Client: My target is a DUF370 domain-containing protein from a Clostridiales bacterium: MFLHAGNNVSVRKKDIVGIFDLDSASLVKTTRSFLTIAQQEGRVVNISAELPKSFIVTECKQGVTVYISPISAATLAERSKEMYVESK

My starting nanobody, numbered sequentially along its chain, is: EVQLQASGGGFVQPGGSLRLSCAASGSTISNLAMGWFRQAPGKEREFVSAIDSNPNGYSYYADSVKGRFTISRDNSKNTVYLQMNSLRAEDTATYYCAPTFGGVNILGADYWGQGTQVTVSS

Backbone model:
Amino acid sequence: MFLHAGNNVSVRKKDIVGIFDLDSASLVKTTRSFLTIAQQEGRVVNISAELPKSFIVTECKQGVTVYISPISAATLAERSKEMYVESK
Amino acid sequence: EVQLQASGGGFVQPGGSLRLSCAASGSTISNLAMGWFRQAPGKEREFVSAIDSNPNGYSYYADSVKGRFTISRDNSKNTVYLQMNSLRAEDTATYYCAPTFGGVNILGADYWGQGTQVTVSS
């Protein structure tokens, strides 16, 4: 139901649009433009003082939110696959 | 489109201090994370420090400058600062500022401005 994104921050799995490696995704100009706009509009949540490794794009009724996480995209992707085995 | 002008560089002896300024025009930077980067001749540009857009947010530092450099911002002046203390010869470089996303240069290499030269000579 929830993906643990670091520092006791959890994100609803159903709202996740994508999980991205920050270093590789930030090389793409359209991605940089998207992140710039999201930041300017106050739609970015910085999870930790640690240097970020990934970002998570979510979308719900309130709109798009981007979470900056110190946890690698690979680790977050593995955690998201465990939704069927989550306890109630 | 934001225009950024870095200033405050100069010549300084090892152990000295400088304060760099990054003034923005064309757009406000109060909602943007901002960072400092540096490039020495013959080397790749490297991350130095970044500051979150939120007043209570985080500041980030490369390991090589932790404890010596302090990043700050004054949104009323649309300006970011880098206080550099205990300067070393290896800090010699051209320093650039840019909007960032988690320490990454969001604007890319399209325009870095002119930068400001810092020379630490022993």

Consultant: The structures and binding effects here all come from computation rather than measurement.

Client: The first trial is A33N/N105L. Would it be preferred over the starting design?

Consultant: No, the starting design is predicted to bind better. There, A33 in CDR1 makes a backbone hydrogen bond to the target's Q39, while N105 in CDR3 only grazes the target's R32. The variant has no reliable pose, so neither change can be singled out.

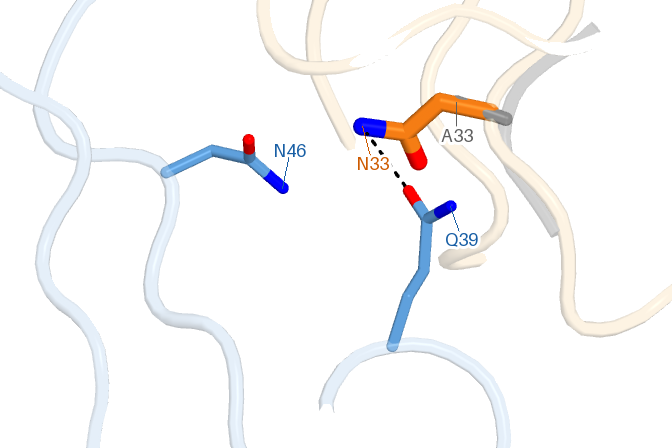
A33N near the target's Q39 and N46, with the old side chain gray, the new one orange and target residues blue. In every panel, a dashed line is a polar contact in that particular model; the discussion ignores those that don't recur across predictions.

Client: Does A33P/F101L/G102H do anything to binding?

Consultant: Yes, it weakens predicted binding, and the complex cannot be placed with confidence. In CDR3, F101 normally rests on the target's hydrophobic L22, L35, V44, F55, V66 and I68, with G102 at the edge. Leucine might fill that patch poorly, histidine might crowd it, or proline might disturb CDR1.

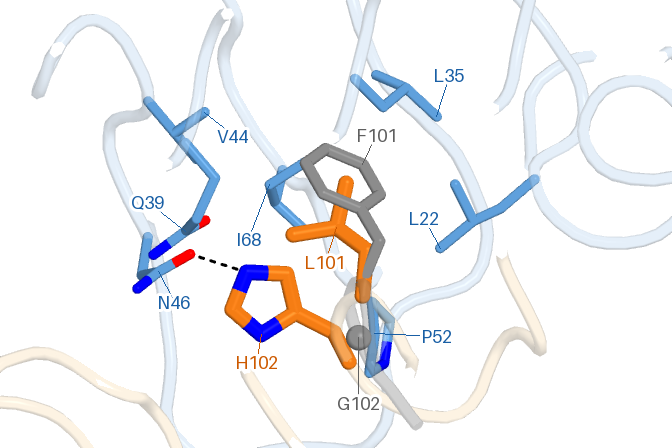
F101L and G102H with the target's L22, L35, Q39, V44, N46, P52 and I68.

Client: Is binding impaired by I106L?

Consultant: No, it's predicted to be preserved. This CDR3 residue keeps its backbone hydrogen bond to the target's R32 and its packing on R32 and T36, and leucine also reaches L35 on that helix. Either hydrophobic shape seems to fit. With no clear gain, the starting design remains the current lead.

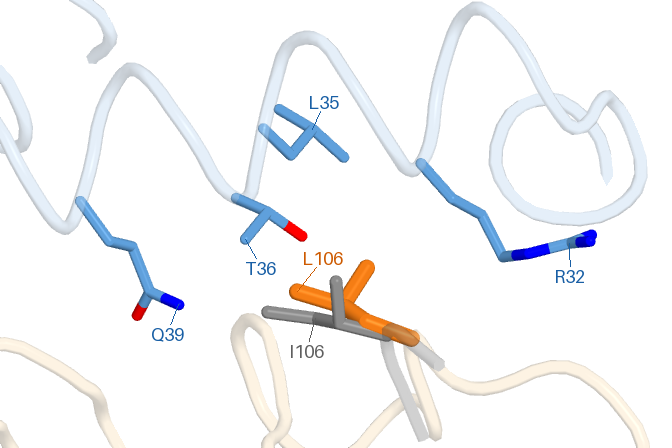
I106L against the target's R32, L35, T36 and Q39.

Client: I need a binder at least as good as the current lead. Does A109P clear that bar?

Consultant: Yes, it's predicted to surpass it, and A109P is carried forward. The alanine has no steady target contact, and proline merely brushes the target's R32, so contacts explain little. Proline restricts the backbone and may help hold CDR3 in its binding shape.

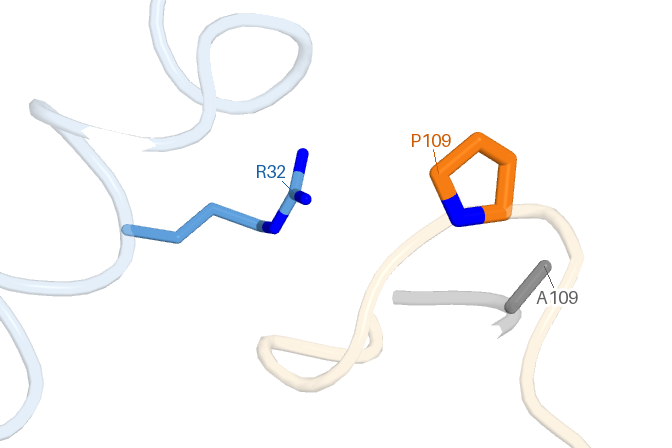
A109P beside the target's R32.

Client: Would F101I be preferred over the current lead?

Consultant: No, neither is predicted to bind better, so F101 stays. Isoleucine keeps the target's L22 and L35 and picks up Q39, but loses V44, F55 and I68. The binder's T100 also loses its backbone hydrogen bond to Q39. The tie is surprising given those losses, and suggests an aromatic ring is dispensable here.

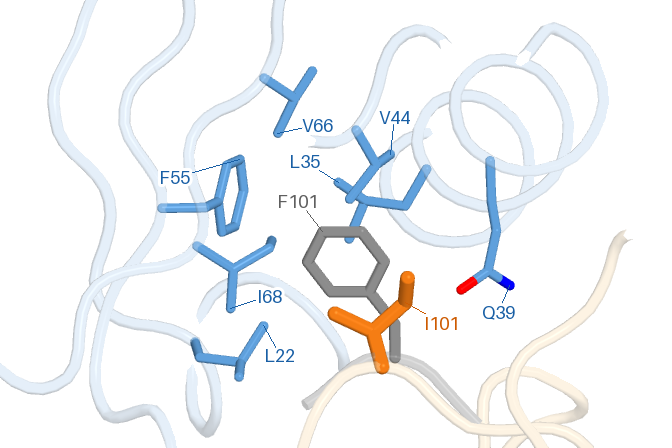
F101I among the target's L22, L35, Q39, V44, F55, V66 and I68.

Client: What does N31V/I106G/L107I do to binding, if anything?

Consultant: It's predicted to weaken it, and no dependable pose emerges. In the current lead, N31 in CDR1 lies against the target's Q40, I106 engages its R32 and T36, and L107 skims R32. Glycine removes a packing side chain and loosens the loop, a plausible cause, though the other changes may contribute.

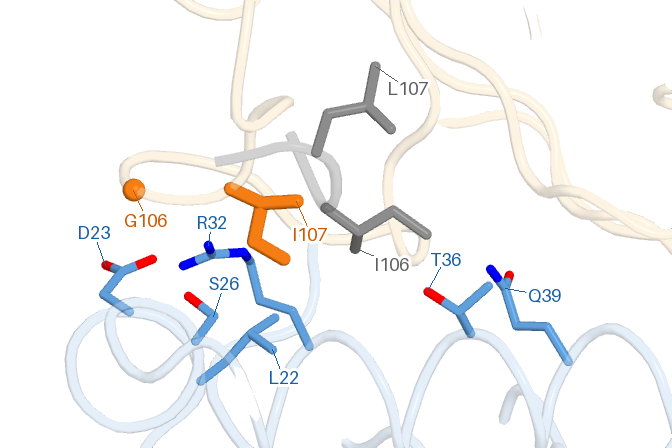
I106G and L107I, laid onto the earlier design's pose, with the target's L22, D23, S26, R32, T36 and Q39.

Client: Does A33S/Y58F impair binding?

Consultant: Not at all; predicted binding is enhanced, and this becomes the current lead. S33 keeps the backbone hydrogen bond to the target's Q39. In CDR2, F58 still covers the target's N46 through A49, but lacks tyrosine's hydrogen bond to the I47 backbone. The binder's V104 also loses touch with the target's S26. These contacts don't account for the gain.

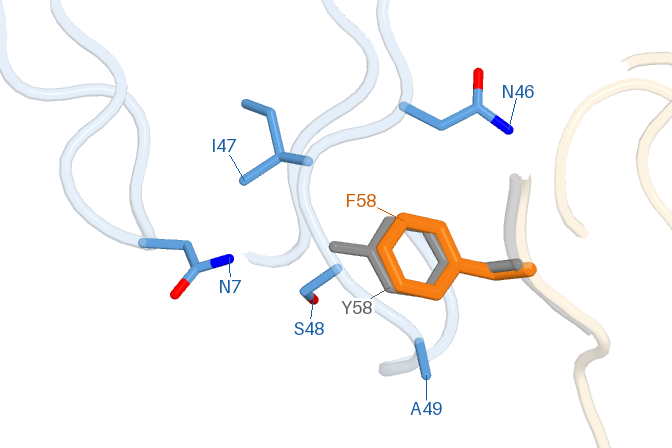
Y58F with the target's N7, N46, I47, S48 and A49.

Client: Is S33K/D52S/L107V at least as good as the current lead?

Consultant: No, it's predicted to fall far short, with no trustworthy pose. In the current lead, D52 in CDR2 packs against and hydrogen-bonds to the target's N46, and S33 sits at its Q39. A long, charged lysine may not fit where serine does, but the changes at 52 and 107 could also matter.

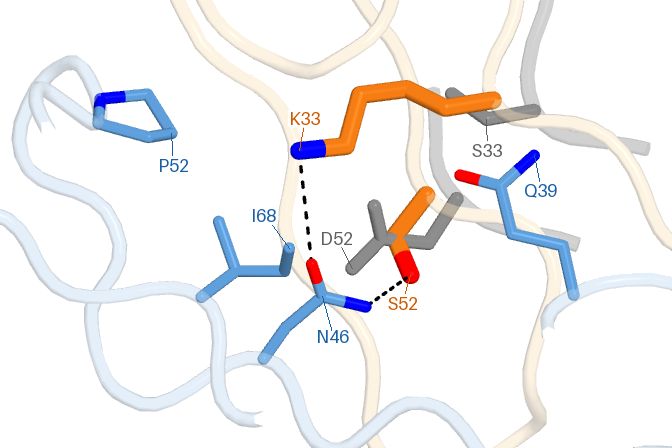
S33K and D52S with the target's Q39, N46, P52 and I68.

Client: Would the reversal F58Y be preferred for engaging the target?

Consultant: No, the two are predicted to bind about equally, and F58 stays. Tyrosine covers the same stretch and restores the hydrogen bond to the target's I47 backbone, so the ring appears to matter more than the hydroxyl. This variant differs from the previous lead only by A33S, which points to serine as the source of that earlier gain.

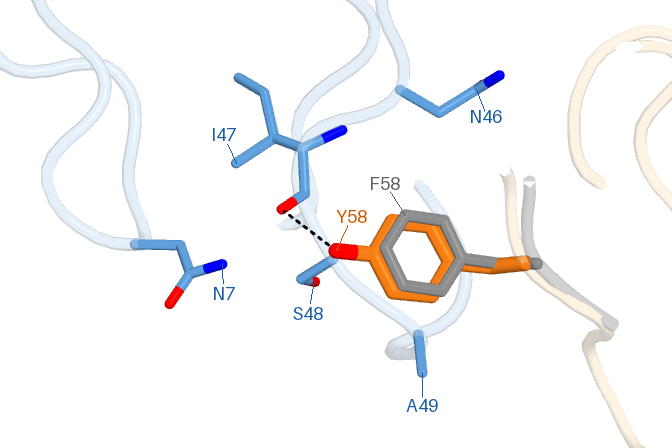
F58Y with the target's N7, N46, I47, S48 and A49.

Client: Does L107Y affect binding at all?

Consultant: Yes, it greatly weakens predicted binding. Both side chains make only glancing contact with the target's R32, and the binder's S33 swaps its backbone hydrogen bond to the target's Q39 for a side-chain one. That hardly explains so large a loss. Perhaps leucine supports the shape of CDR3 in a way the bulkier ring cannot.

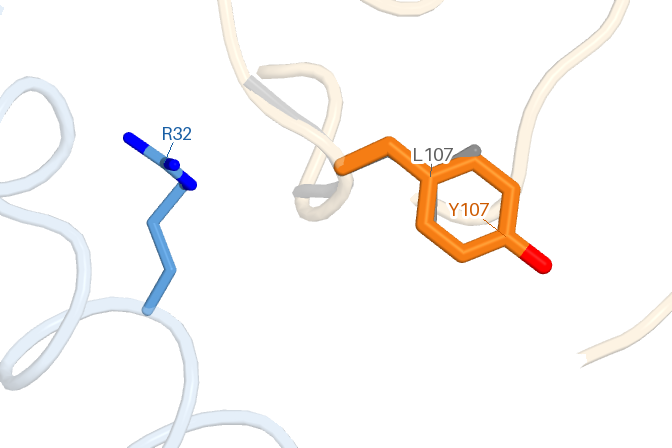
L107Y beside the target's R32.

Client: Is binding impaired by F101L alone?

Consultant: Yes, severely, in the predictions. Leucine holds the target's L35, Q39 and I68 but gives up L22, V44 and F55, and a new hydrogen bond from the binder's S33 to Q39 doesn't compensate. Isoleucine also shed contacts yet held level, so size alone isn't the explanation. It did keep L22, and its branch nearer the backbone may suit the patch better.

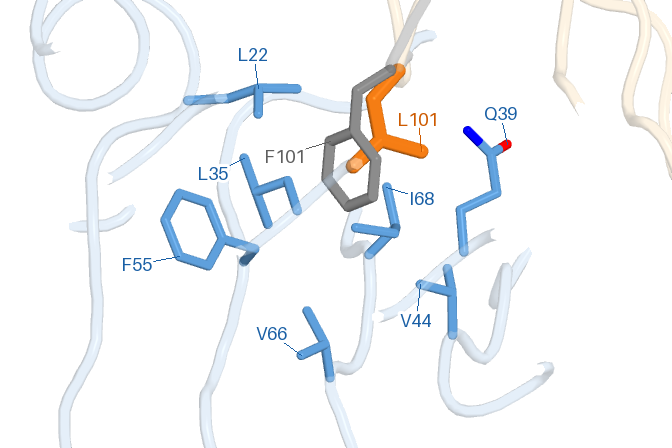
F101L among the target's L22, L35, Q39, V44, F55, V66 and I68.

Client: Does L32Y/V104L/G108E at least match the current lead?

Consultant: No, it's predicted to fall well below it. Y32 in CDR1 keeps leucine's packing on the target's Q40 and adds a hydrogen bond. In CDR3, L104 still meets the target's L22, and E108, like glycine, scarcely reaches R32. Elsewhere, the binder's Y60 and L107 gain contacts while F101 loses the target's F55. Replacing a flexible glycine may strain the loop, but the contacts leave the cause unclear.

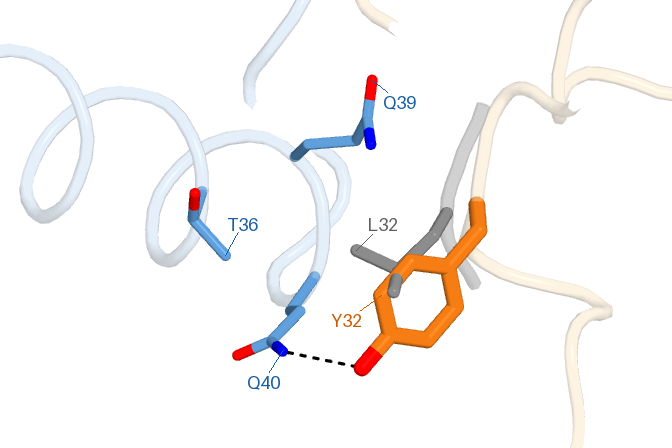
L32Y with the target's T36, Q39 and Q40.

Client: Would T100I be favored over the current lead?

Consultant: No, the current lead is predicted to bind far better, and the variant has no convincing pose. T100 makes a backbone hydrogen bond to the target's Q39, which isoleucine could in principle make too. Threonine's smaller size or its hydroxyl may therefore help organize the base of CDR3.

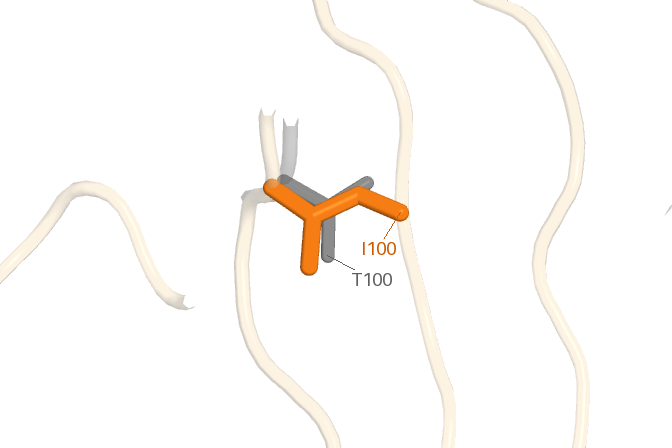
T100I, with no target residue close enough to be drawn.

Client: Does D52T/F58Y/I106L make any difference to binding?

Consultant: Yes, it strengthens predicted binding, and the whole set is carried forward. T52 packs on the target's N46 without aspartate's hydrogen bond, Y58 bonds to the I47 backbone again, and L106 adds T36 to its R32 and L35 contacts. The binder's V104 regains the target's S26, and S33 now bonds to Q39 through its side chain instead of its backbone. F58Y and I106L were each neutral alone, which hints at D52T, though the combination may be what counts.

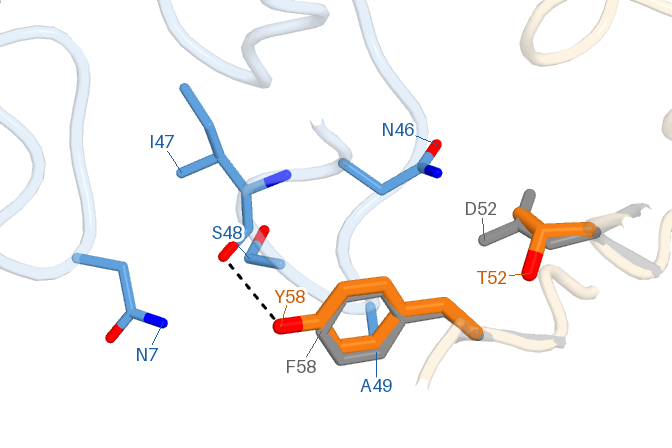
F58Y and D52T with the target's N7, N46, I47, S48 and A49.

Client: Is binding harmed by G57L/F101I/N105S?

Consultant: Not at all; it's predicted to improve, making this the current lead. I101 keeps the target's L22, L35, Q39, V44 and I68, losing F55. Position 57 in CDR2 still makes no steady contact, and 105 still only grazes the target's R32. The binder's L106 lets go of R32, but CDR1 engages more: N31 bonds to the target's Q40 backbone, L32 packs on Q39, and S33 regains its backbone bond there. That closer fit may explain the gain, though no single change can take the credit.

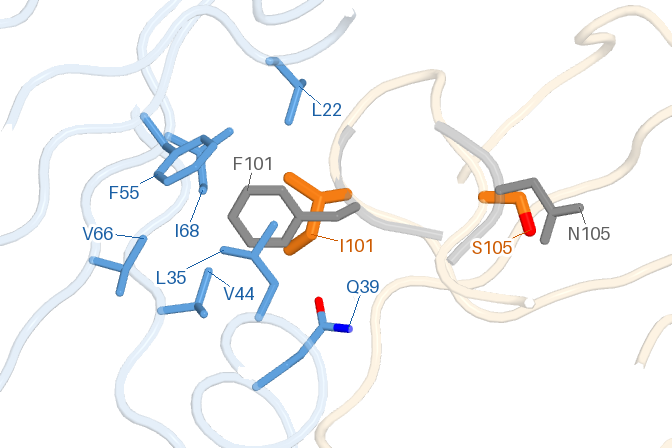
F101I and N105S with the target's L22, L35, Q39, V44, F55, V66 and I68.

Client: With the current lead as the bar, does S33L/Y58R clear it?

Consultant: No, it misses by a wide margin in the predictions, and its pose is uncertain. Leucine cannot make serine's side-chain hydrogen bond to the target's Q39, and arginine replaces the ring covering the target's N46 through A49 with a flexible, charged chain. Either could be costly.

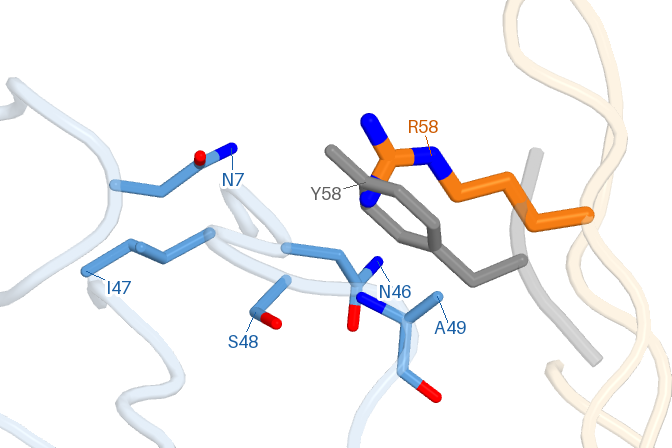
Y58R with the target's N7, N46, I47, S48 and A49.

Client: Would S33N/T52D/N56S be preferred over the current lead?

Consultant: No, the current lead is predicted to bind better. N33 keeps the hydrogen bonds to the target's Q39, packs against it and adds a bond to N46. D52 packs on N46 as threonine does, but S56 in CDR2 loses asparagine's bond to the N46 backbone. That loss or the returning charge at 52 may outweigh the added contacts.

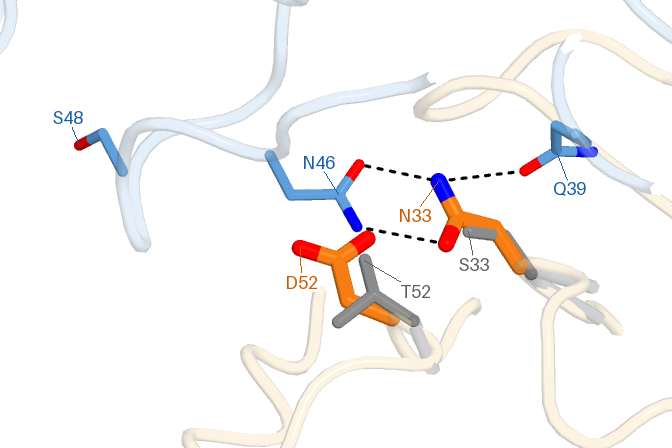
S33N and T52D with the target's Q39, N46 and S48.

Client: Which design comes out best overall?

Consultant: The one carrying A33S/D52T/G57L/F101I/N105S/I106L/A109P, with the original Y58 restored. It has a confidently modelled interface and is predicted to bind far better than the starting design.

Its sequence is: EVQLQASGGGFVQPGGSLRLSCAASGSTISNLSMGWFRQAPGKEREFVSAITSNPNLYSYYADSVKGRFTISRDNSKNTVYLQMNSLRAEDTATYYCAPTIGGVSLLGPDYWGQGTQVTVSS

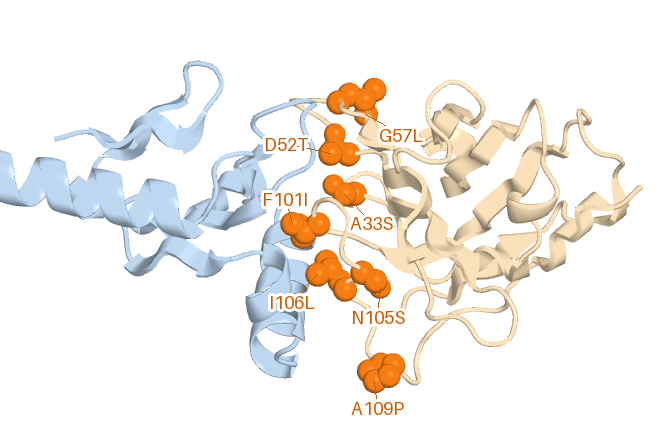
The whole final complex, with the target pale blue, the binder pale orange and side chains that differ from the start as orange spheres.

Client: What does this target want from a binder?

Consultant: The predictions favor isoleucine or phenylalanine at binder position 101, against the hydrophobic patch formed by the target's L22, L35, V44 and I68. Beside it, they favor valine at 104 on the target's L22, and leucine or isoleucine at 106 on its L35 and T36.

The target's Q39 and Q40 are met by the binder's N31, L32, S33 and T100, with a small residue, preferably serine, at 33. Along the target's N46 through P52, the favored design offers T52, N56 and an aromatic ring at 58, while framework residues Y60 and F47 cover the end around the target's L51. Proline at 109 appears to help by shaping CDR3.

The predictions argue against leucine at 101, isoleucine at 100 and tyrosine at 107, each very costly alone. Larger residues at 33, arginine at 58, glycine at 106 and glutamate at 108 are also suspect, though they appear only alongside other changes.